# Redesigning a minibinder for a Rhodococcus anti-anti-sigma factor

A phenylalanine sits on a short strand of the target, an anti-anti-sigma factor from Rhodococcus. Around it lie a loop bearing acidic residues and a helical surface that mixes arginines with nonpolar side chains.

The target sequence is: MTATENIAVRTLPMRAGPPGAATRWAAGAQFCAQQISSALVRVGVGGEIDVRNAAALSEYSCTQLRSSPRVILDLSEVGFFGTPGLTVFDELDEVTRQNSARWALVCGRPVERLLRAADPEQRIPKHFSLESAMRSLSHAA

The starting design, a 63-residue minibinder, is: PPPAEDDEALAELIRLVSASSGPFFGYNADRDYYELRTPDGEVRFPTLEDALAYYRRYIRAAR

Predicted complex (target, then binder):
Amino acid sequence: MTATENIAVRTLPMRAGPPGAATRWAAGAQFCAQQISSALVRVGVGGEIDVRNAAALSEYSCTQLRSSPRVILDLSEVGFFGTPGLTVFDELDEVTRQNSARWALVCGRPVERLLRAADPEQRIPKHFSLESAMRSLSHAA
Amino acid sequence: PPPAEDDEALAELIRLVSASSGPFFGYNADRDYYELRTPDGEVRFPTLEDALAYYRRYIRAAR
Repeated sequence: MTATENIAVRTLPMRAGPPGAATRWAAGAQFCAQQISSALVRVGVGGEIDVRNAAALSEYSCTQLRSSPRVILDLSEVGFFGTPGLTVFDELDEVTRQNSARWALVCGRPVERLLRAADPEQRIPKHFSLESAMRSLSHAA
Repeated sequence: PPPAEDDEALAELIRLVSASSGPFFGYNADRDYYELRTPDGEVRFPTLEDALAYYRRYIRAAR
């Protein structure tokens, strides 16, 4: 899409409507961003994460983290989580190294199973509820 | 929690699969099985040992 005005959701004029979850579809998965507070966005994911959509999820999530000081990546509803999805976590960490933003992960079974094996030093804290993830982000300022 | 041996087998499988750009591996929570997805299709395994053995043969044959 070549446009004189960008079509990206993050730059649309307010006349296009209020904020709220913007659903993105990416080959077997849907992503949505939900503003929880003025400084916290939840990225919800449904469906399957695999090679077809891992990069799209990474870009979607990182975009939110560049625009909000805190993001929760909520994968608790993901029914299949493939190994390409593990790269999303590294890319979110890279954003936090570039600014003062922070993120937290809510797991479901597929994510927990893979991450426990792939991250044995537990570098990425695993939460199993939105509430737990929210508490983790409120401590560090 | 699952036995530590299962974690080691899964970690090895993740490492091997991640070294390739085509195939990938995951866990299907609704059906409680491991699944390898390749350009040729999907293969499902009830155990990690089966998945690991299959994938080692797969990468040898794919070369």

Every effect on binding described here comes from a computed assessment of a computed structure, with nothing measured in an experiment. A script chooses the substitutions, and each variant is built from and compared with the parent sequence, meaning the best design so far.

1. Binder Ala11, in the first helix, rests against target Ala117, while Asn28, in the first strand, grazes target Gly79 and Phe80. Arg37, in the second strand, forms salt bridges with target Glu48 and Asp50 and lies against Phe80. Would changing alanine 11 to serine, asparagine 28 to tyrosine and arginine 37 to proline be an upgrade for binding? Prediction: no, a downgrade. The variant cannot be placed reliably on the target. Proline removes the positive charge and tends to disrupt strands, making it a plausible culprit, though any of the three could contribute.

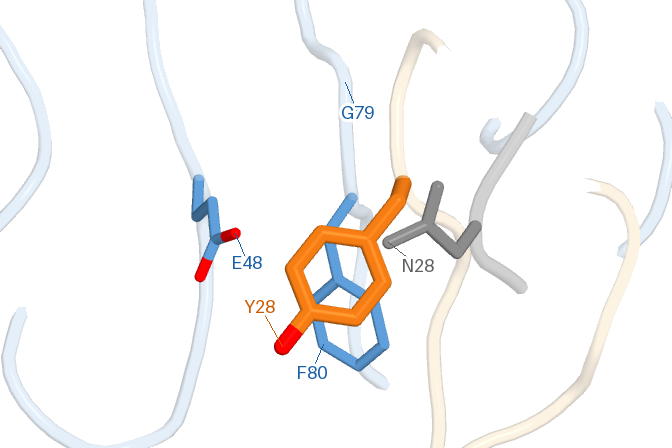
Asparagine 28 to tyrosine, with the old side chain in gray, the new one in orange and target Glu48, Gly79 and Phe80 in blue. These views use one predicted model apiece and draw its polar contacts as dashes; only those that persist from model to model count as bonds in the text.

2. Pro2 lies in the binder's opening loop and has no lasting contact with the target. Is proline 2 to glycine affinity-enhancing, affinity-reducing or neutral? Prediction: neutral, so the parent sequence stays. Glycine finds no partner either, and extra flexibility at this end of the chain seems to matter little.

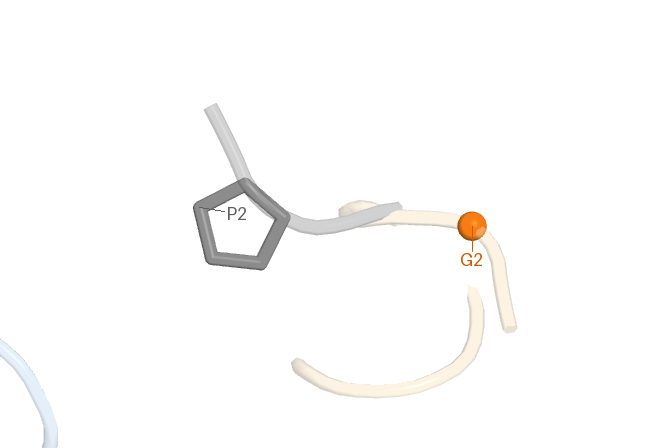
Proline 2 to glycine, with no target residue near enough to be drawn.

3. Gly26, in the binder's first strand, lightly brushes target Phe80, Phe81, Gly82 and Leu114. Is glycine 26 to isoleucine a gain-of-affinity substitution? Prediction: no, it reduces affinity. No dependable binding arrangement emerges. Glycine lets a backbone approach very closely, and a bulky, branched side chain probably has no room where the two proteins' strands meet.

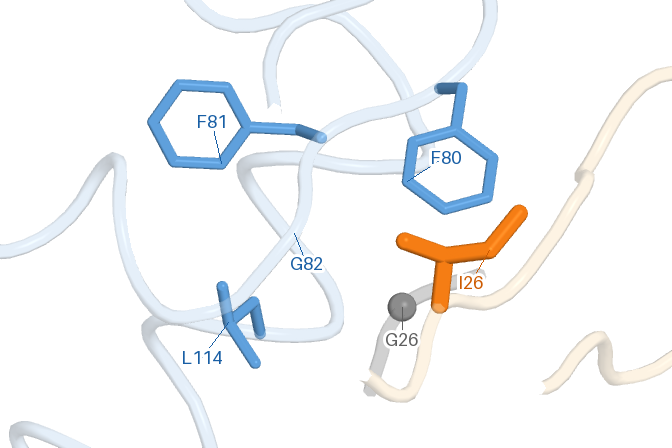
Glycine 26 to isoleucine, beside target Phe80, Phe81, Gly82 and Leu114.

4. Ser18, in the binder's first helix, only just reaches target Thr83. How does serine 18 to phenylalanine alter the interaction? Prediction: the interaction is enhanced, and this variant becomes the parent sequence. The ring lies across target Thr83, Leu86 and Thr87, probably burying surface that serine is too small to cover. Other contacts shift too: binder Tyr27 gains a backbone hydrogen bond with target Phe81, while binder Phe24 loses its packing with target Asp50 and Phe80.

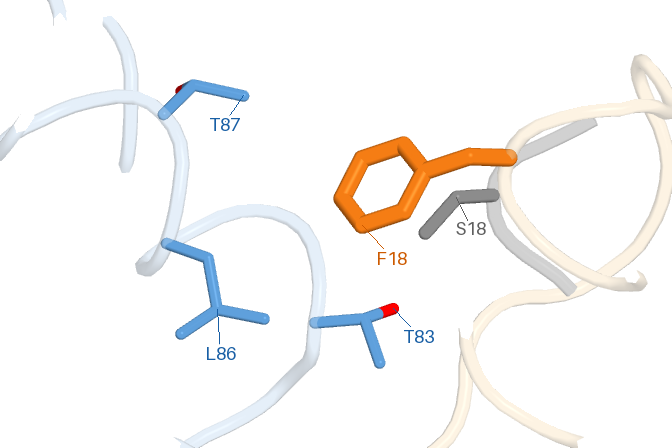
Serine 18 to phenylalanine, beside target Thr83, Leu86 and Thr87.

5. In the binder's second strand, Glu35 and Arg37 both lean on target Phe80, and the arginine pairs with target Glu48 and Asp50. Are glutamate 35 to threonine and arginine 37 to tryptophan likely to strengthen binding? Prediction: no, they probably weaken it. Threonine keeps no stable contact, and tryptophan merely skims Phe80. Lost charge pairing and lost packing are both likely costs, which this variant cannot separate.

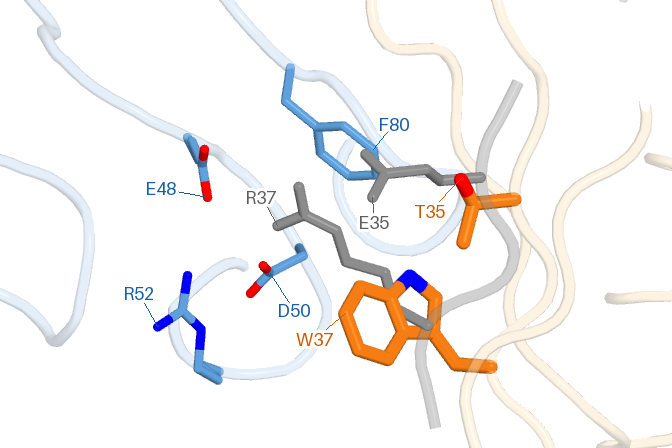
Glutamate 35 to threonine and arginine 37 to tryptophan, with target Glu48, Asp50, Arg52 and Phe80.

6. In the binder's first strand, Phe24 sits against target Val51 and Pro84, and Gly26 grazes the target strand. Binder Glu42, in the third strand, has no regular target partner. What is the effect of phenylalanine 24 to glutamine, glycine 26 to isoleucine and glutamate 42 to leucine? Prediction: strongly unfavourable, with binding suffering greatly. The complex has no reliable arrangement. Isoleucine already fares poorly alone, and removing an aromatic ring from a nonpolar patch may compound the damage.

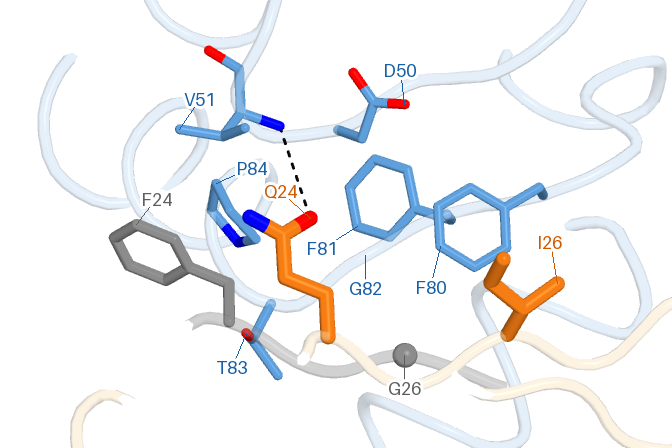
Phenylalanine 24 to glutamine and glycine 26 to isoleucine, with target Val51, Phe80, Phe81 and Pro84.

7. On the binder's first helix, Ile14 meets target Leu86 and Ala118, and Phe18 covers target Thr83, Leu86 and Thr87. Would changing isoleucine 14 to arginine and phenylalanine 18 to methionine be an upgrade for binding? Prediction: no, a large downgrade. The binder's position becomes too uncertain to read contacts from. A charge in this largely nonpolar patch is probably costly, and flexible methionine may replace the ring poorly.

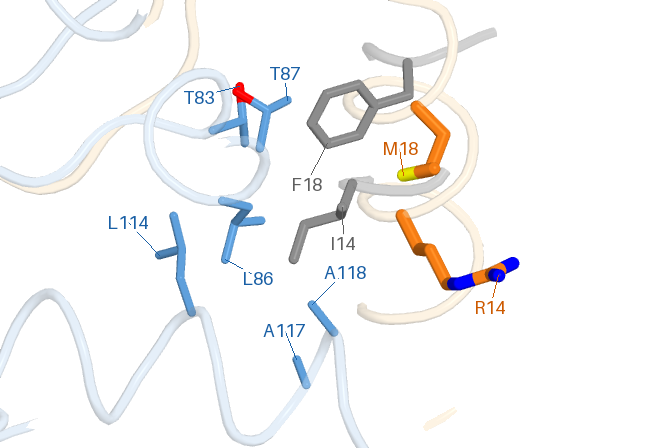
Isoleucine 14 to arginine and phenylalanine 18 to methionine, with target Thr83, Leu86, Thr87 and Ala118.

8. Phe25, in the binder's first strand, presses against target Thr83 and shares a backbone hydrogen bond with it. Is phenylalanine 25 to valine affinity-enhancing, affinity-reducing or neutral? Prediction: affinity-enhancing, and valine is carried forward. The backbone bond survives, and a further hydrogen bond from the binder backbone to Thr83 replaces the packing. Binder Leu10 also reaches target Leu114, although binder Asp32 loses a salt bridge with target Arg109. Valine suits strands, and its smaller size may let this one settle better.

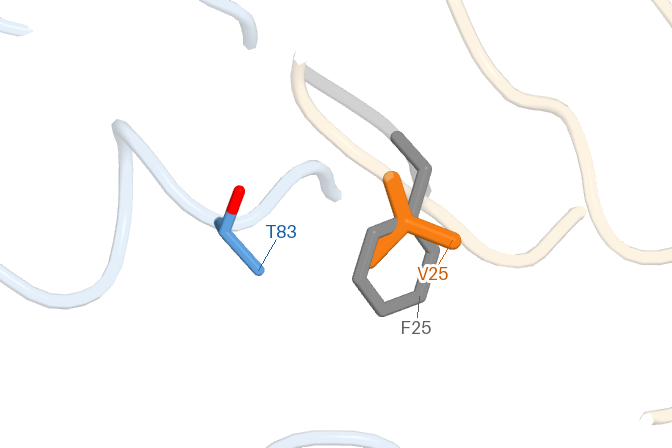
Phenylalanine 25 to valine, beside target Thr83.

9. Further along that strand, binder Tyr27 pairs its backbone with target Phe81, hydrogen bonds to Arg109 and rests on Pro110 and Arg113. Is tyrosine 27 to phenylalanine a gain-of-affinity substitution? Prediction: no, it reduces affinity. The backbone pairing and ring contacts remain, but the hydrogen bond to Arg109 disappears. The hydroxyl seems useful in this parent sequence, and the return of binder Asp32's salt bridge with target Arg109 apparently does not compensate.

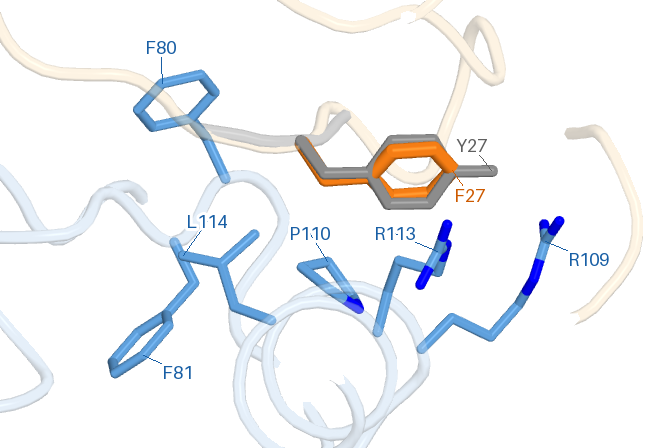
Tyrosine 27 to phenylalanine, with target Phe81, Arg109, Pro110 and Arg113.

10. Binder Pro23, in the loop before the first strand, has no persistent target contact, and Asn28 brushes target Gly79 and Phe80. How do proline 23 to valine and asparagine 28 to serine alter the interaction? Prediction: it is greatly enhanced, and both join the parent sequence. Valine still has no partner and serine makes the same glancing approach, so the contacts do not explain the gain. A more comfortable backbone shape is possible, but neither substitution can be credited alone.

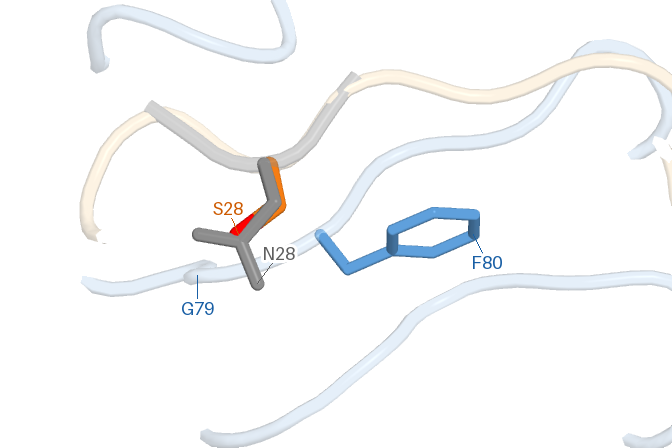
Asparagine 28 to serine, beside target Gly79 and Phe80.

11. Binder Phe24 touches target Val51 and Pro84, while Tyr27 pairs with target Phe81 and lies against Pro110 and Arg113. What is the effect of phenylalanine 24 to tyrosine together with tyrosine 27 to phenylalanine? Prediction: strongly unfavourable for binding. Both rings keep their partners, with Tyr24 adding target Asp50 and Phe27 adding target Arg109. These contacts offer no clear reason for so large a loss.

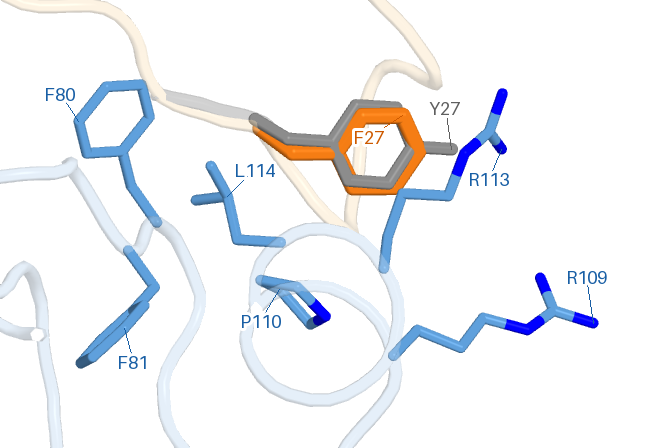
Tyrosine 27 to phenylalanine, among target Phe81, Arg109, Pro110 and Arg113.

12. Binder Phe24 still sits on target Val51 and Pro84, and Leu48, in the binder's second helix, just reaches target Arg113. Are phenylalanine 24 to tyrosine and leucine 48 to alanine likely to strengthen binding? Prediction: yes, likely, and both are kept. Tyrosine holds the same partners, alanine is out of regular contact, and binder Pro2 now meets target Arg113. Trimming the leucine may allow a useful rearrangement near that arginine, though the two effects are not isolated.

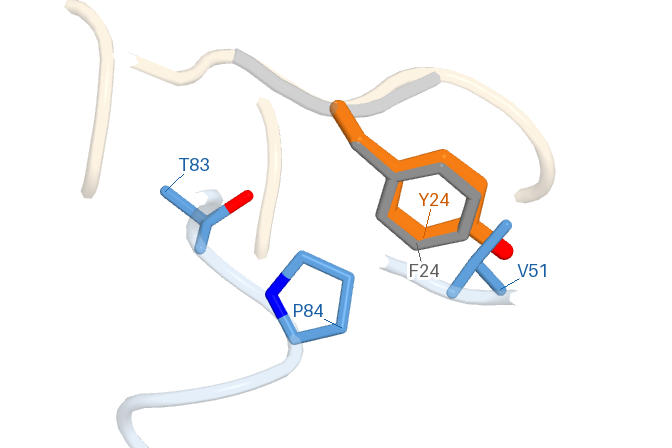
Phenylalanine 24 to tyrosine, beside target Val51, Thr83 and Pro84.

13. Binder Pro2 now touches target Arg113, and Tyr27 hydrogen bonds with target Phe81 and Arg109 while resting on Pro110 and Arg113. Binder Tyr54, in the second helix, has no lasting target contact. Do proline 2 to threonine, tyrosine 27 to phenylalanine and tyrosine 54 to glutamate bring a gain of affinity? Prediction: yes, affinity improves, and all three are carried forward. Neither threonine nor glutamate engages the target, and Phe27 keeps everything except the bond to Arg109. The contacts leave the gain unexplained. Since Phe27 is a setback on its own in an earlier parent sequence, its companions or the changed background probably matter.

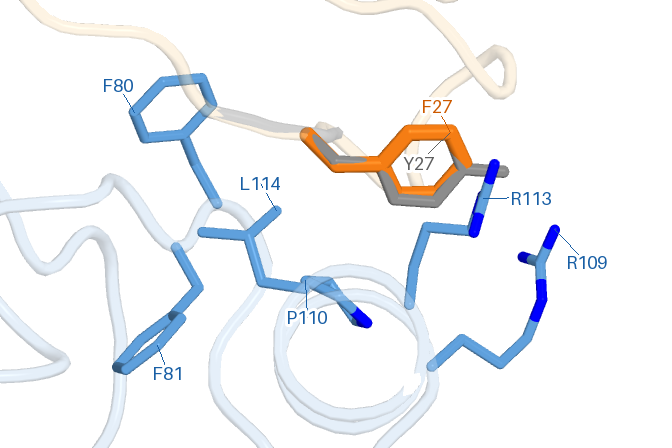
Tyrosine 27 to phenylalanine, near target Phe81, Arg109, Pro110 and Arg113.

14. Ala11, in the binder's first helix, rests against target Ala117. Is alanine 11 to glycine affinity-enhancing, affinity-reducing or neutral? Prediction: neutral, so alanine stays. Glycine makes only faint contact with Ala117, suggesting that the methyl group contributes little.

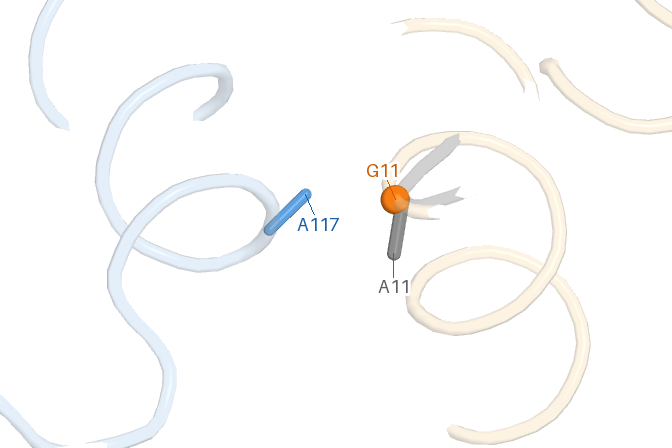
Alanine 11 to glycine, beside target Ala117.

15. Binder Tyr24 covers target Val51 and Pro84, and Phe27 covers target Pro110 and Arg113 while pairing with Phe81. How do tyrosine 24 to glutamate and phenylalanine 27 to threonine alter the interaction? Prediction: it is diminished. Glutamate keeps the old partners and hydrogen bonds to the Val51 backbone, but also lies against negatively charged target Asp50. Threonine trades packing with Pro110 for a hydrogen bond to its backbone. The new polar bonds probably fail to repay the loss of both rings.

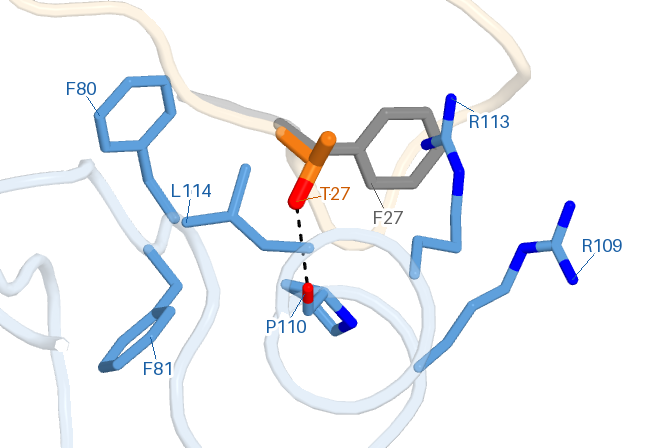
Phenylalanine 27 to threonine, with target Phe81, Pro110 and Arg113.

16. Arg57, in the binder's second helix, has no stable partner on the target. Is arginine 57 to alanine likely to strengthen binding? Prediction: no, it is probably neutral, and the parent sequence stands. Alanine also stays clear of the target, as fits a position outside the interface.

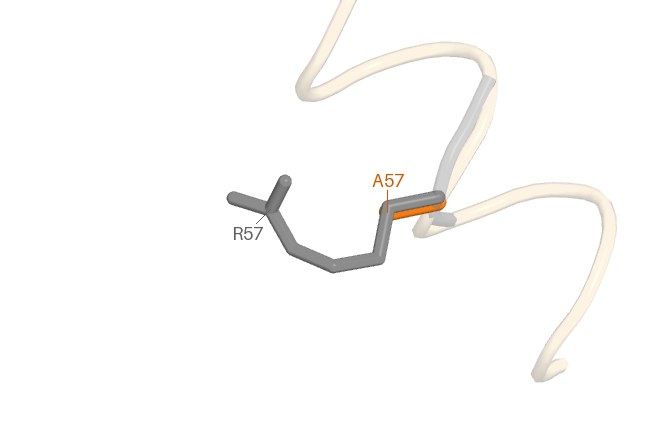
Arginine 57 to alanine, with no target residue close enough to appear.

17. Binder Val17, in the first helix, touches target Thr83, and Tyr24 lies on target Val51 and Pro84. What is the effect of valine 17 to phenylalanine and tyrosine 24 to leucine? Prediction: unfavourable, as binding suffers. Phe17 adds target Pro84 and Leu24 adds target Phe80, but target Thr83 loses its packing with binder Phe18 and a hydrogen bond from the binder's Val25 backbone. The new ring may crowd its neighbours, or leucine may be a poor stand-in for an aromatic residue.

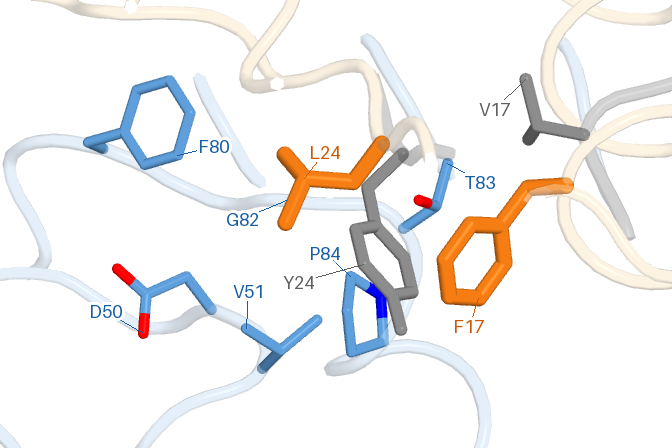
Valine 17 to phenylalanine and tyrosine 24 to leucine, with target Val51, Phe80, Thr83 and Pro84.

The best design overall is variant 13, which has a confidently modelled interface and is predicted to bind far better than the start. It carries Thr2, Phe18, Val23, Tyr24, Val25, Phe27, Ser28, Ala48 and Glu54.

Its sequence is: PTPAEDDEALAELIRLVFASSGVYVGFSADRDYYELRTPDGEVRFPTAEDALAEYRRYIRAAR

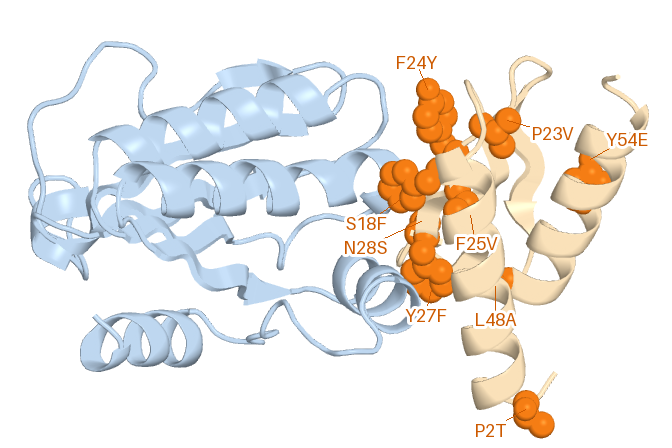
The final complex, with the target in pale blue, the binder in pale orange and the side chains that differ from the start as orange spheres.

The predictions favour a binder that lays a strand along the target's own, with backbone hydrogen bonds from binder Val25, Phe27 and the adjoining Ala29 to target Thr83, Phe81 and Gly79. On that binder strand, valine is preferred to phenylalanine at 25, and glycine to isoleucine at 26. Aromatic rings appear to suit position 24, against target Val51 and Pro84, and position 27, against target Pro110 and Arg113. The choice between tyrosine and phenylalanine seems to depend on the surrounding sequence. Binder Val23 and Ser28 are strongly favoured as a pair, despite making little contact.

On the binder's first helix, the predictions favour a nonpolar face made of Leu10, Ile14, Val17 and a large ring at 18 that covers target Thr83 and Leu86. Complementary charges complete the modelled interface, with binder Asp7, Asp32 and Arg37 meeting target Arg116, Arg109 and Asp50, respectively.

The clearest thing to avoid is bulk at binder position 26. Variants with several substitutions also argue, less directly, against a charge at 14, a large ring at 17, giving up the rings at 24 and 27, and removing the arginine that faces the target's acidic loop.